# Nanobody mutations at a helical site on a Fis family regulator

The site posed a problem of mixed chemistry. Its helices presented aliphatic side chains, methionines and tyrosines alongside charged residues, so a binder had to cover nonpolar surface while accommodating polar groups that would otherwise face water. The target was a Fis family transcriptional regulator from unclassified Chloroflexota, and the binder was a nanobody (VHH).

Target sequence: MASQYGYPRSFAAARHEDTVDLTRLFEQASQGDHEAFGMLVGEHLARLDTAARLILRDPELARDAVQEATLRAWKNLRGLRDPDRLGAWLHRLTVNACLDIARKRRGRTFEVELTPFHDAPVSDPTSRVADTLYVERMLAAVDPAQRAVVVLHYYLDLTLPETAATLGIPVGTAKSRLNRALAAMRISVADENELPVPATATERFA

Starting nanobody: QVQLVESGGGLVQAEGSLRLSCLVSGDISRALGIGWYRQAPGKQREFVARINLFGTINYADSVRGRFTISKDNSKKTLYLQMGSLQPEDTAVYYCRLFNFRAYWGQGTQVTVSS

Folding the sequences together gives this model.
Amino acid sequence: MASQYGYPRSFAAARHEDTVDLTRLFEQASQGDHEAFGMLVGEHLARLDTAARLILRDPELARDAVQEATLRAWKNLRGLRDPDRLGAWLHRLTVNACLDIARKRRGRTFEVELTPFHDAPVSDPTSRVADTLYVERMLAAVDPAQRAVVVLHYYLDLTLPETAATLGIPVGTAKSRLNRALAAMRISVADENELPVPATATERFA
Amino acid sequence: QVQLVESGGGLVQAEGSLRLSCLVSGDISRALGIGWYRQAPGKQREFVARINLFGTINYADSVRGRFTISKDNSKKTLYLQMGSLQPEDTAVYYCRLFNFRAYWGQGTQVTVSS
């Protein structure tokens, strides 16, 4: 920590004794240390939430999925043999929680608010509106299982074998599901490939 | 962690041409959108051109017919060929890649003198 000597404050908030020992945090969390667990999971939460929002297209359900995944992670952390696989494991728990929620809702849901991205953190607000409409149309064209494959492959940058492993499905199934999803997404934006430039876009750049 | 580096900007006279390049550190064949934006002095950043995942190309109305976007996946490079340049095209031009998260380059200055 070096905030007093002119180093950027962004490094000064390494909330621990200026070191992060993932093996030690992992052992402490496995023994019931809530703060060690929060630190292990905390740096993943934003990505888990974004993935859940993309799969479920509902910010409240996404929050529920992430909460369920973190609860499962807390209960089962000792079963994780390799701490270096923590990120992949958390994504697997989160995606599985998303798919569980989606199956429970399959009975009666045709009236869903479909604007999850304008509530989500974005790194570039000046492009958010156009990207939200484009992505929303594509994701609306496919079901949650297909969205999970798309999100793991494109958002989380997993290869198809890694995506398949995360979902617990054969690689051939992941590949065929992705191809079917892409075909549906392509059709969904065919007549609207030219997303409108927002009416205030030029004024926002002034 | 994707990095984008623009080049090819400069000073050019009206009706002239420039070609911008953007070198990307990652695989651009999988981008949901990859394209160009620009920001003139005192104005907000505006869309110029984009190629989506399916190969569809979109242009802002102000540049349609004068600018051509293209990419070379093997070289991980995005291009913008700008023709019939006018003083109002003066701006910093930014390369952008979108995969549910936006990545931006540092920008390259284009100045069109009359």
């Amino acid at each position: 920590m070096a905030s007093q000597y002119g180093y950027p404050r962004s490094f000064a908030a390494a909330r621990h004794e200026d070191t992060v020992d993932l093996t030690r945090l992992f052992e402490q969390a496995s023994q019931g240390d809530h703060e060690a667990f929060g630190m292990l999971v905390g740096e993943h939460l934003a990505r888990l939430d974004t993935a859940a929002r993309l799969i479920l297209r509902d910010p409240e359900l996404a929050r529920d999925a992430v909460q369920e995944a973190t609860l499962r992670a807390w209960k089962n952390l000792r079963g994780l043999r390799d701490p270096d696989r923590l990120g992949a494991w958390l994504h697997r728990l989160t995606v599985n929680a998303c798919l569980d929620i989606a199956r429970k809702r399959r009975g009666r849901t045709f009236e869903v608010e479909l604007t999850p991205f304008h509530d989500a953190p974005v790194s570039d607000p000046t492009s958010r509106v156009a990207d939200t409409l484009y992505v929303e149309r594509m994701l609306a064209a496919v079901d949650p299982a297909q969205r999970a494959v798309v999100v793991l492959h494109y958002y989380l940058d997993l290869t198809l074998p890694e995506t398949a492993a995360t979902l617990g499905i054969p690689v051939g199934t992941a590949k065929s599901r992705l191809n079917r999803a892409l075909a549906a997404m392509r059709i969904s934006v065919a007549d609207e490939n030219e997303l409108p430039v927002p009416a205030t876009a030029t004024e926002r750049f002034a | 962690q994707v990095q984008l580096v623009e080049s090819g900007g400069g000073l050019v006279q009206a009706e002239g041409s420039l070609r911008l390049s953007c070198l990307v550190s990652g695989d651009i064949s999988r981008a949901l959108g990859i394209g160009w934006y620009r920001q003139a002095p005192g104005k907000q950043r505006e869309f110029v051109a984009r190629i989506n995942l399916f190969g569809t190309i979109n242009y802002a109305d102000s540049v349609r017919g004068r600018f051509t976007i293209s990419k070379d996946n093997s070289k991980k490079t995005l291009y913008l060929q700008m023709g019939s340049l006018q003083p109002e095209d003066t701006a910093v031009y930014y390369c952008r890649l979108f995969n549910f998260r936006a990545y931006w380059g540092q920008g390259t200055q284009v100045t069109v003198s009359s």

All structures and effects on binding described here were computed by a prediction model, and none was measured. A script chose the mutations and applied them to the template, meaning the best design so far. Numbering is sequential along each chain and does not follow an antibody scheme. Mutated residues always belong to the binder.

## L32I

L32I in CDR1 left predicted affinity about the same. Leucine had only grazed target Y134, whereas isoleucine lay against target Y134 and Y154 in a shifted pose. The added contact brought no clear benefit, and the starting design remained the template.

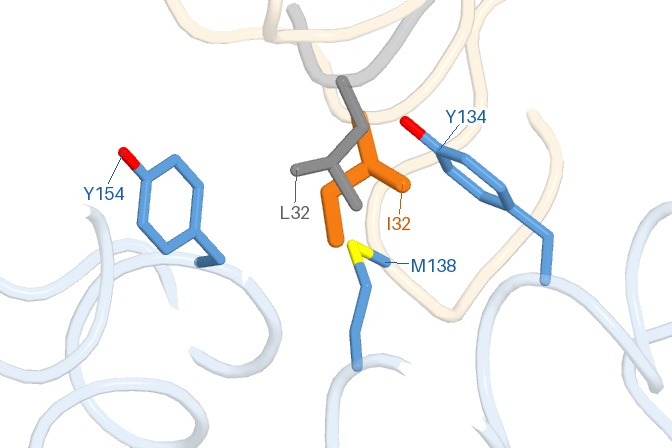
L32I is shown with the old side chain in gray, the new one in orange, and target Y134, M138 and Y154 in blue. The close-ups each come from a single predicted structure, whose polar contacts are dashed; the text goes by what most predictions agree on, which may be fewer bonds.

## R30V and F98R

With R30V in CDR1 and F98R in CDR3, computed binding went down. Binder R30 had rested on target H153 and Y154, and binder F98 on target D131 and V135. The variant could not be placed reliably and was dropped. Shortening one side chain or charging the other could each have been responsible.

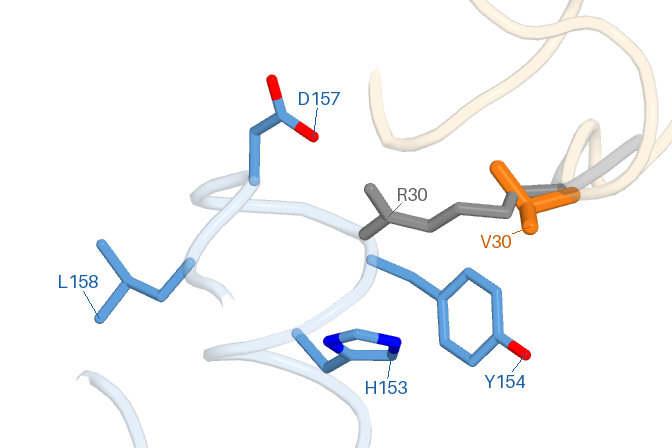
R30V is shown near target H153, Y154 and D157, with the variant laid onto the earlier design's pose.

## G33Q

G33Q in CDR1 was expected to enhance affinity. Glycine had made no stable contact, while glutamine reached target Y134, plausibly covering ring surface that glycine could not.

The pose also shifted. Binder L32 met target M138, and binder N99 formed a hydrogen bond to the backbone of target Y154. Binder N52 lost its hydrogen bond and packing with target Y134, and binder T56 stopped packing against target N193. The gain may therefore have reflected the whole rearrangement. This variant became the template.

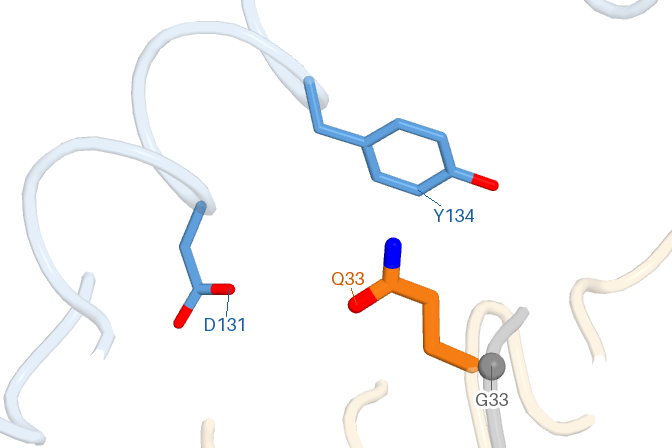
G33Q is shown with target D131 and Y134.

## F98K

The F98K variant was predicted to bind worse. Phenylalanine had covered target D131 and V135, but lysine found no lasting partner, and the nanobody adopted a different pose. Although a nearby aspartate might seem to invite a positive charge, nonpolar packing apparently mattered more here. The template kept F98.

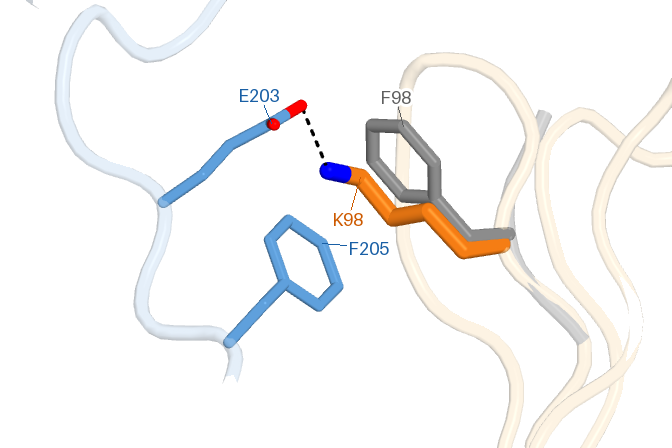
F98K is shown near target E203 and F205, with the old binder laid onto the new pose.

## F98R

F98R alone made predicted affinity much lower. No dependable pose emerged to replace the one in which phenylalanine met target D131 and V135. Together with the lysine result, this suggested that a long cation suited position 98 poorly, perhaps because it was costly to desolvate beside a valine. The mutation was discarded.

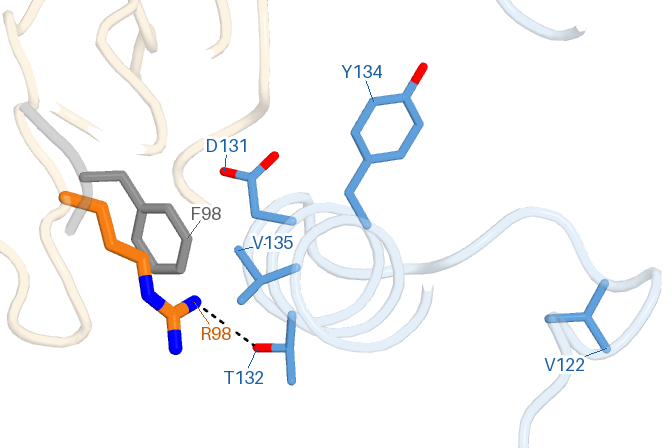
F98R is shown with target D131, Y134 and V135.

## R96H and F98L

The CDR3 pair R96H and F98L was computed to be favorable. Histidine replaced arginine's salt bridge to target D131 with a hydrogen bond, and leucine preserved the packing against target D131 and V135. As the pose moved, binder F54 gained contact with target M138, and binder W104 with target S127. Binder R30 lost its packing with target H153, and the backbone of binder L32 lost a hydrogen bond to target Y134.

Smaller side chains may have let the nanobody settle more comfortably, though neither mutation could be credited alone. Both joined G33Q in the template.

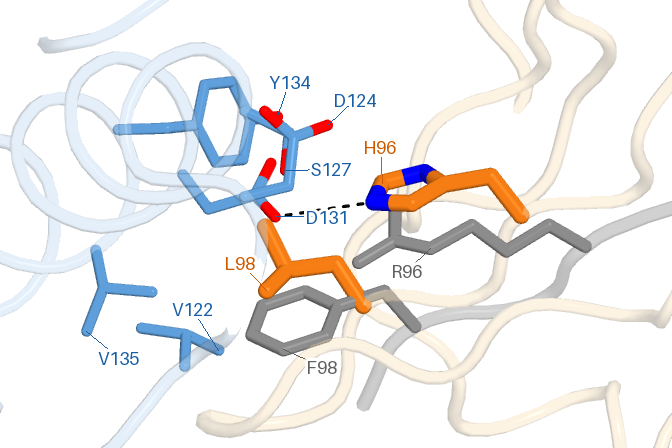
R96H and F98L are shown with target S127, D131, Y134 and V135.

## Q33W and F100V

Computed binding fell sharply with Q33W and F100V, and the pair was rejected. Binder Q33 had leaned on target Y134. Binder F100 had nestled among target L54, V135, L139, Y154 and Y155, with its backbone hydrogen-bonded to target H118. The variant had no reliable placement. Valine may have underfilled that hydrophobic pocket, or tryptophan may have crowded the tyrosine.

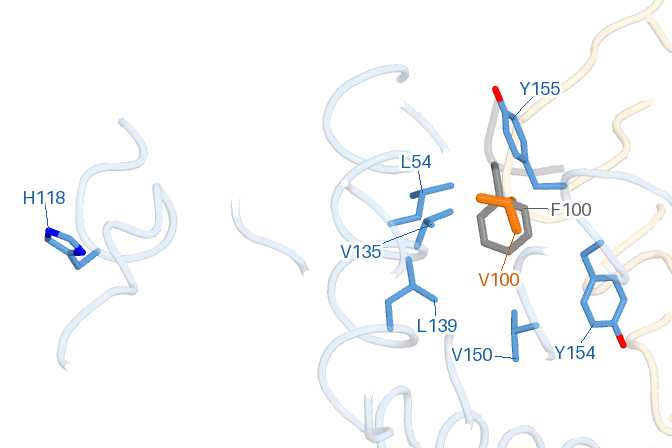
F100V is shown among target L54, V135, L139, Y154 and Y155.

## F54G and R101W

F54G in CDR2, combined with R101W in CDR3, was expected to reduce affinity greatly. Binder F54 had covered target M138, L182, M185, R186 and V189, whereas binder R101 had only brushed target Y155. Removing the phenyl ring seemed the likelier cause, but the mutations were not separated and the new pose was uncertain. Neither was kept.

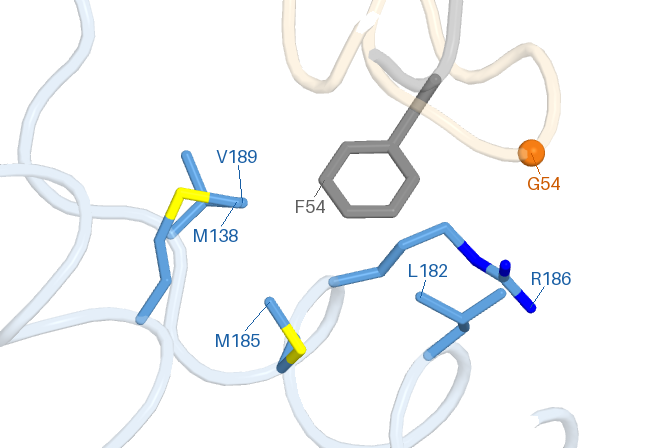
F54G is shown with target M138, L182, M185, R186 and V189.

## Y59H and N99F

Y59H with N99F was computed to be unfavorable. Position 59 made no persistent target contact with either side chain. Phenylalanine at 99 gave up asparagine's hydrogen bond to the backbone of target Y154 and merely skimmed target Y155 in a shifted pose. That uncompensated loss may explain the result, and the template stood.

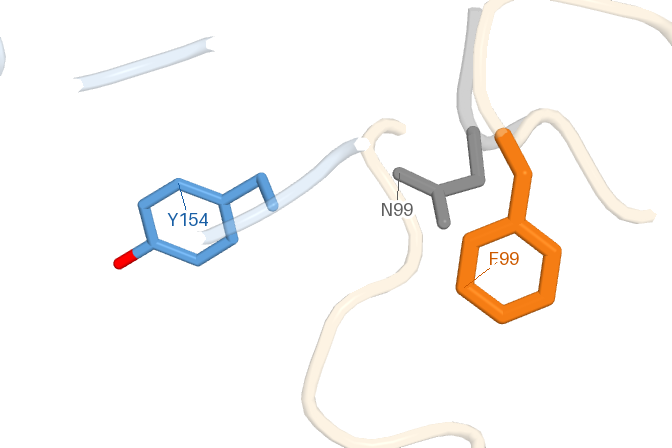
N99F is shown beside target Y154.

## Q33S and F54Q

The variant carrying Q33S and F54Q was predicted to bind far worse and was set aside. Its pose could not be established. Serine probably lacked glutamine's reach toward target Y134, while glutamine at 54 offered a polar amide to the largely nonpolar patch around target M138 and M185.

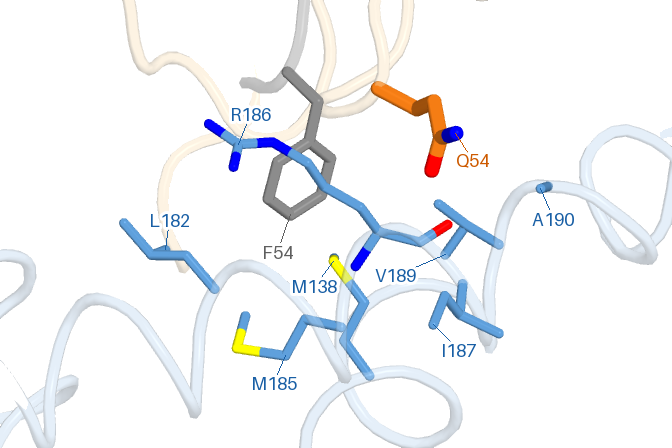
F54Q is shown with target M138, L182, M185, R186 and V189.

## F54I and L98F

Predicted affinity was much lower with F54I and L98F, so the template was retained. No trustworthy pose was found. Isoleucine kept position 54 hydrophobic but may not have spanned the patch from target M138 to V189 as the ring had. Phenylalanine at 98 had previously fitted against target D131 and V135, but that was before the template acquired H96.

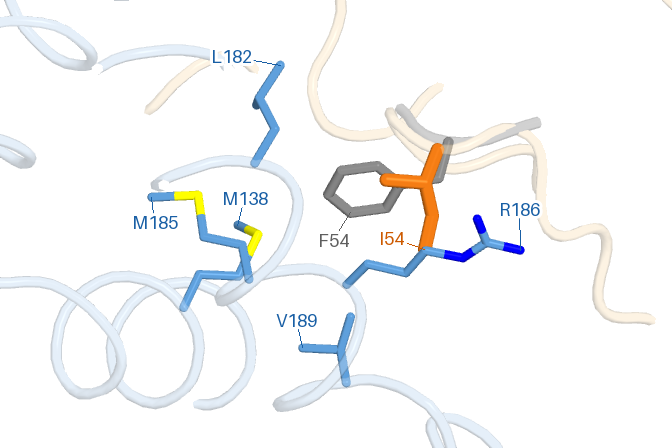
F54I is shown facing target M138, L182, M185, R186 and V189.

## T56V, H96R and N99S

Together, T56V, H96R and N99S were computed to be strongly unfavorable. Valine lost threonine's slight contact with target N193. Arginine restored the salt bridge to target D131, while serine only grazed target Y154, without asparagine's hydrogen bond. In the shifted pose, binder L98 left target V135 and binder W104 left target S127. The salt bridge apparently could not offset these losses, and none of the mutations was adopted.

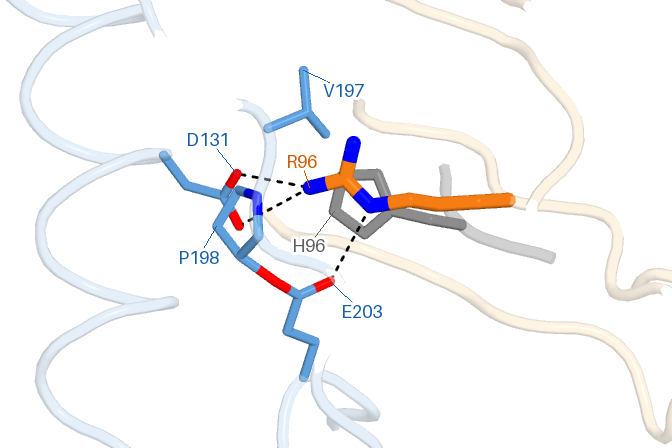
H96R is shown with target D131, V197, P198 and E203.

## Q33V and A102N

Q33V with A102N lowered computed binding. Valine still met target Y134, as glutamine had, and asparagine lost alanine's marginal contact with target D131. The pose shifted, but these small contact changes did not explain the decline. The template was unchanged.

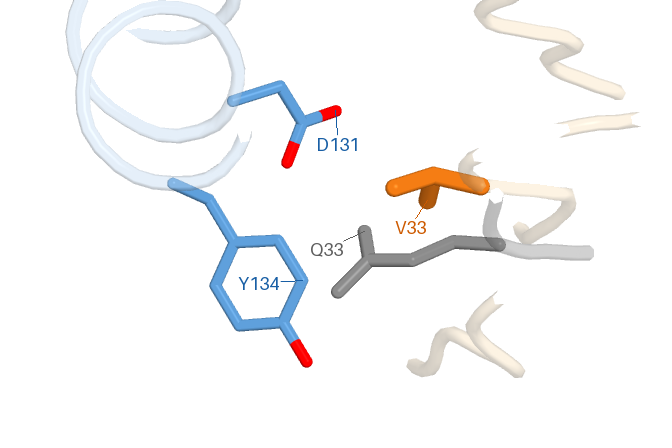
Q33V is shown with target D131 and Y134.

## Q33N, F54I and N99W

The combination of Q33N, F54I and N99W was predicted to bind much worse. It altered the residues that had met target Y134, the patch around target M185 and the backbone of target Y154. With no credible pose, the damage could not be apportioned, and the variant was dropped.

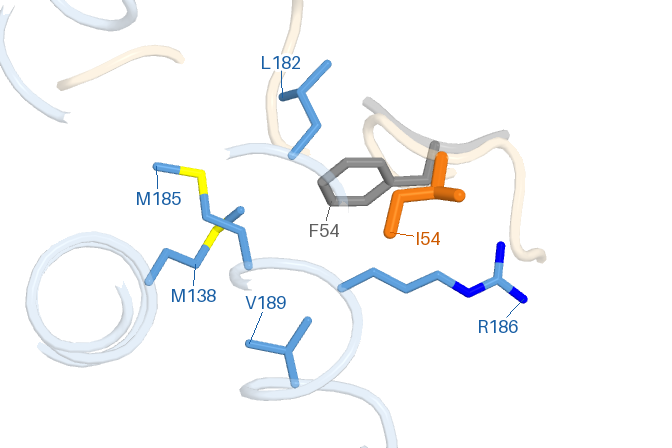
F54I is shown beside target M138, L182, M185, R186 and V189.

## T56N

T56N in CDR2 was computed to be roughly neutral. Threonine's faint contact with target N193 disappeared as the pose shifted, suggesting that it had contributed little. The template kept threonine.

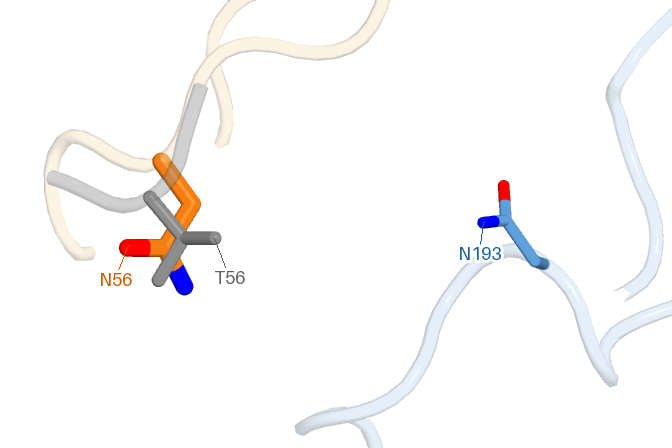
T56N is shown near target N193.

## R30K, L32F and N58A

Computed binding went up with R30K, L32F and N58A. Lysine kept arginine's salt bridge to target D157, hydrogen bond to the backbone of target H153 and contact with target Y154, and it added packing against H153. Leucine at 32 had met target M138, while phenylalanine also reached target V135 and Y154. Alanine at 58 gave up contacts with target N193 and E194, and in the shifted pose binder N99 lost its hydrogen bond to target Y154.

Broader hydrophobic coverage at 32 was a plausible contributor, although no variant isolated it. All three mutations entered the template.

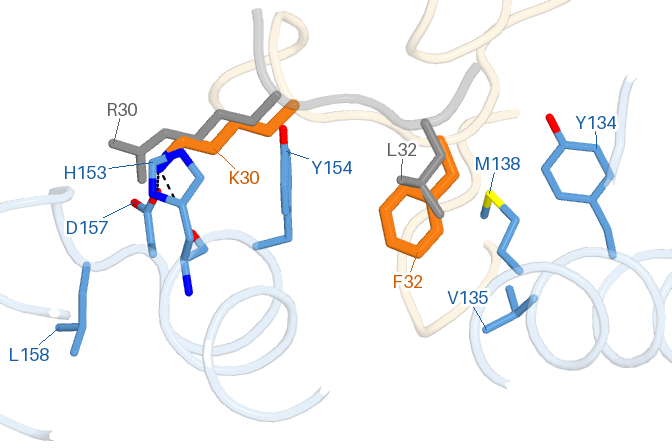
R30K and L32F are shown with target V135, M138, H153, Y154 and D157.

## F32A and F54Y

F32A with F54Y was expected to reduce affinity substantially and was not adopted. Alanine removed the ring that had bridged target V135, M138 and Y154. Tyrosine added a hydroxyl to the ring that had lain against target M138, L182, M185 and R186. A cavity or a buried polar group could have been costly, but no reliable pose was available to distinguish them.

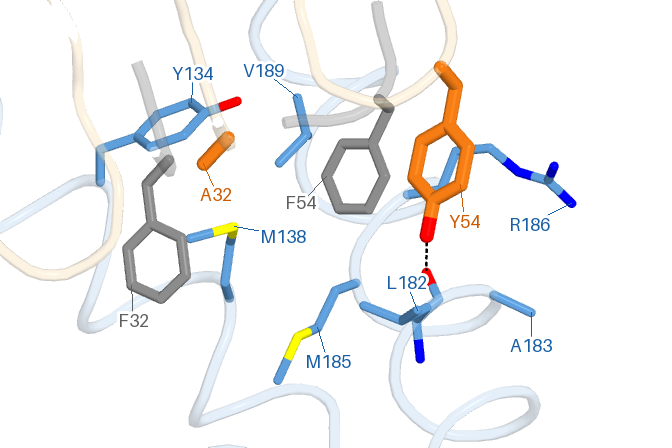
F32A and F54Y are shown with target Y134, M138, L182, M185 and R186.

## The resulting design

The best design carried R30K, L32F, G33Q, N58A, R96H and F98L. It was predicted to bind far better than the starting nanobody, and its interface was modelled with confidence.

Final nanobody: QVQLVESGGGLVQAEGSLRLSCLVSGDISKAFQIGWYRQAPGKQREFVARINLFGTIAYADSVRGRFTISKDNSKKTLYLQMGSLQPEDTAVYYCHLLNFRAYWGQGTQVTVSS

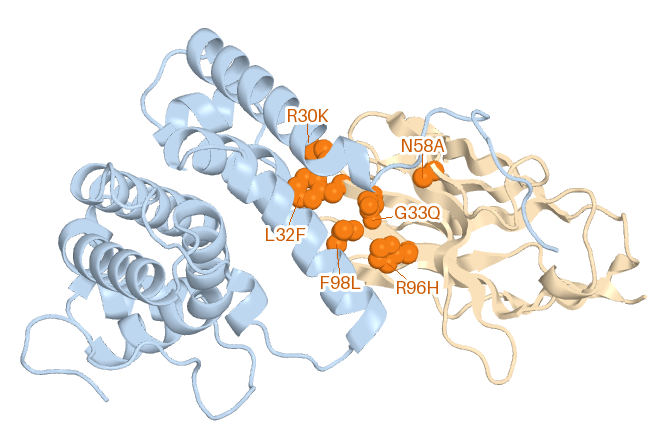
The whole final complex is shown with the target in pale blue, the binder in pale orange, and side chains that differ from the start as orange spheres.

## What the predictions favored

The predictions favored a hydrophobic core drawn from all three CDRs. Binder F32 covered target V135, M138 and Y154, binder F54 lay on target M138, L182, M185 and R186, and binder F100 sat among target L54, L139, Y154 and Y155. Every variant that replaced one of these rings had much lower predicted affinity, although each also carried another mutation. Binder L53 and L98 added nonpolar contact at target Y154 and V135, respectively, and binder W104 rested on target S127.

Around this core, the preferred design had glutamine at 33 against target Y134, histidine at 96 hydrogen-bonded to target D131, and a positive side chain at 30 paired with target D157. Binder D27 also lay close to that aspartate, a possible repulsion that went untested. Contacts from binder positions 56 and 58 appeared dispensable.

The predictions argued against lysine or arginine at binder position 98 and, less directly, against shrinking the core rings or making them more polar. They also gave no support for trading nonpolar packing for a salt bridge to target D131.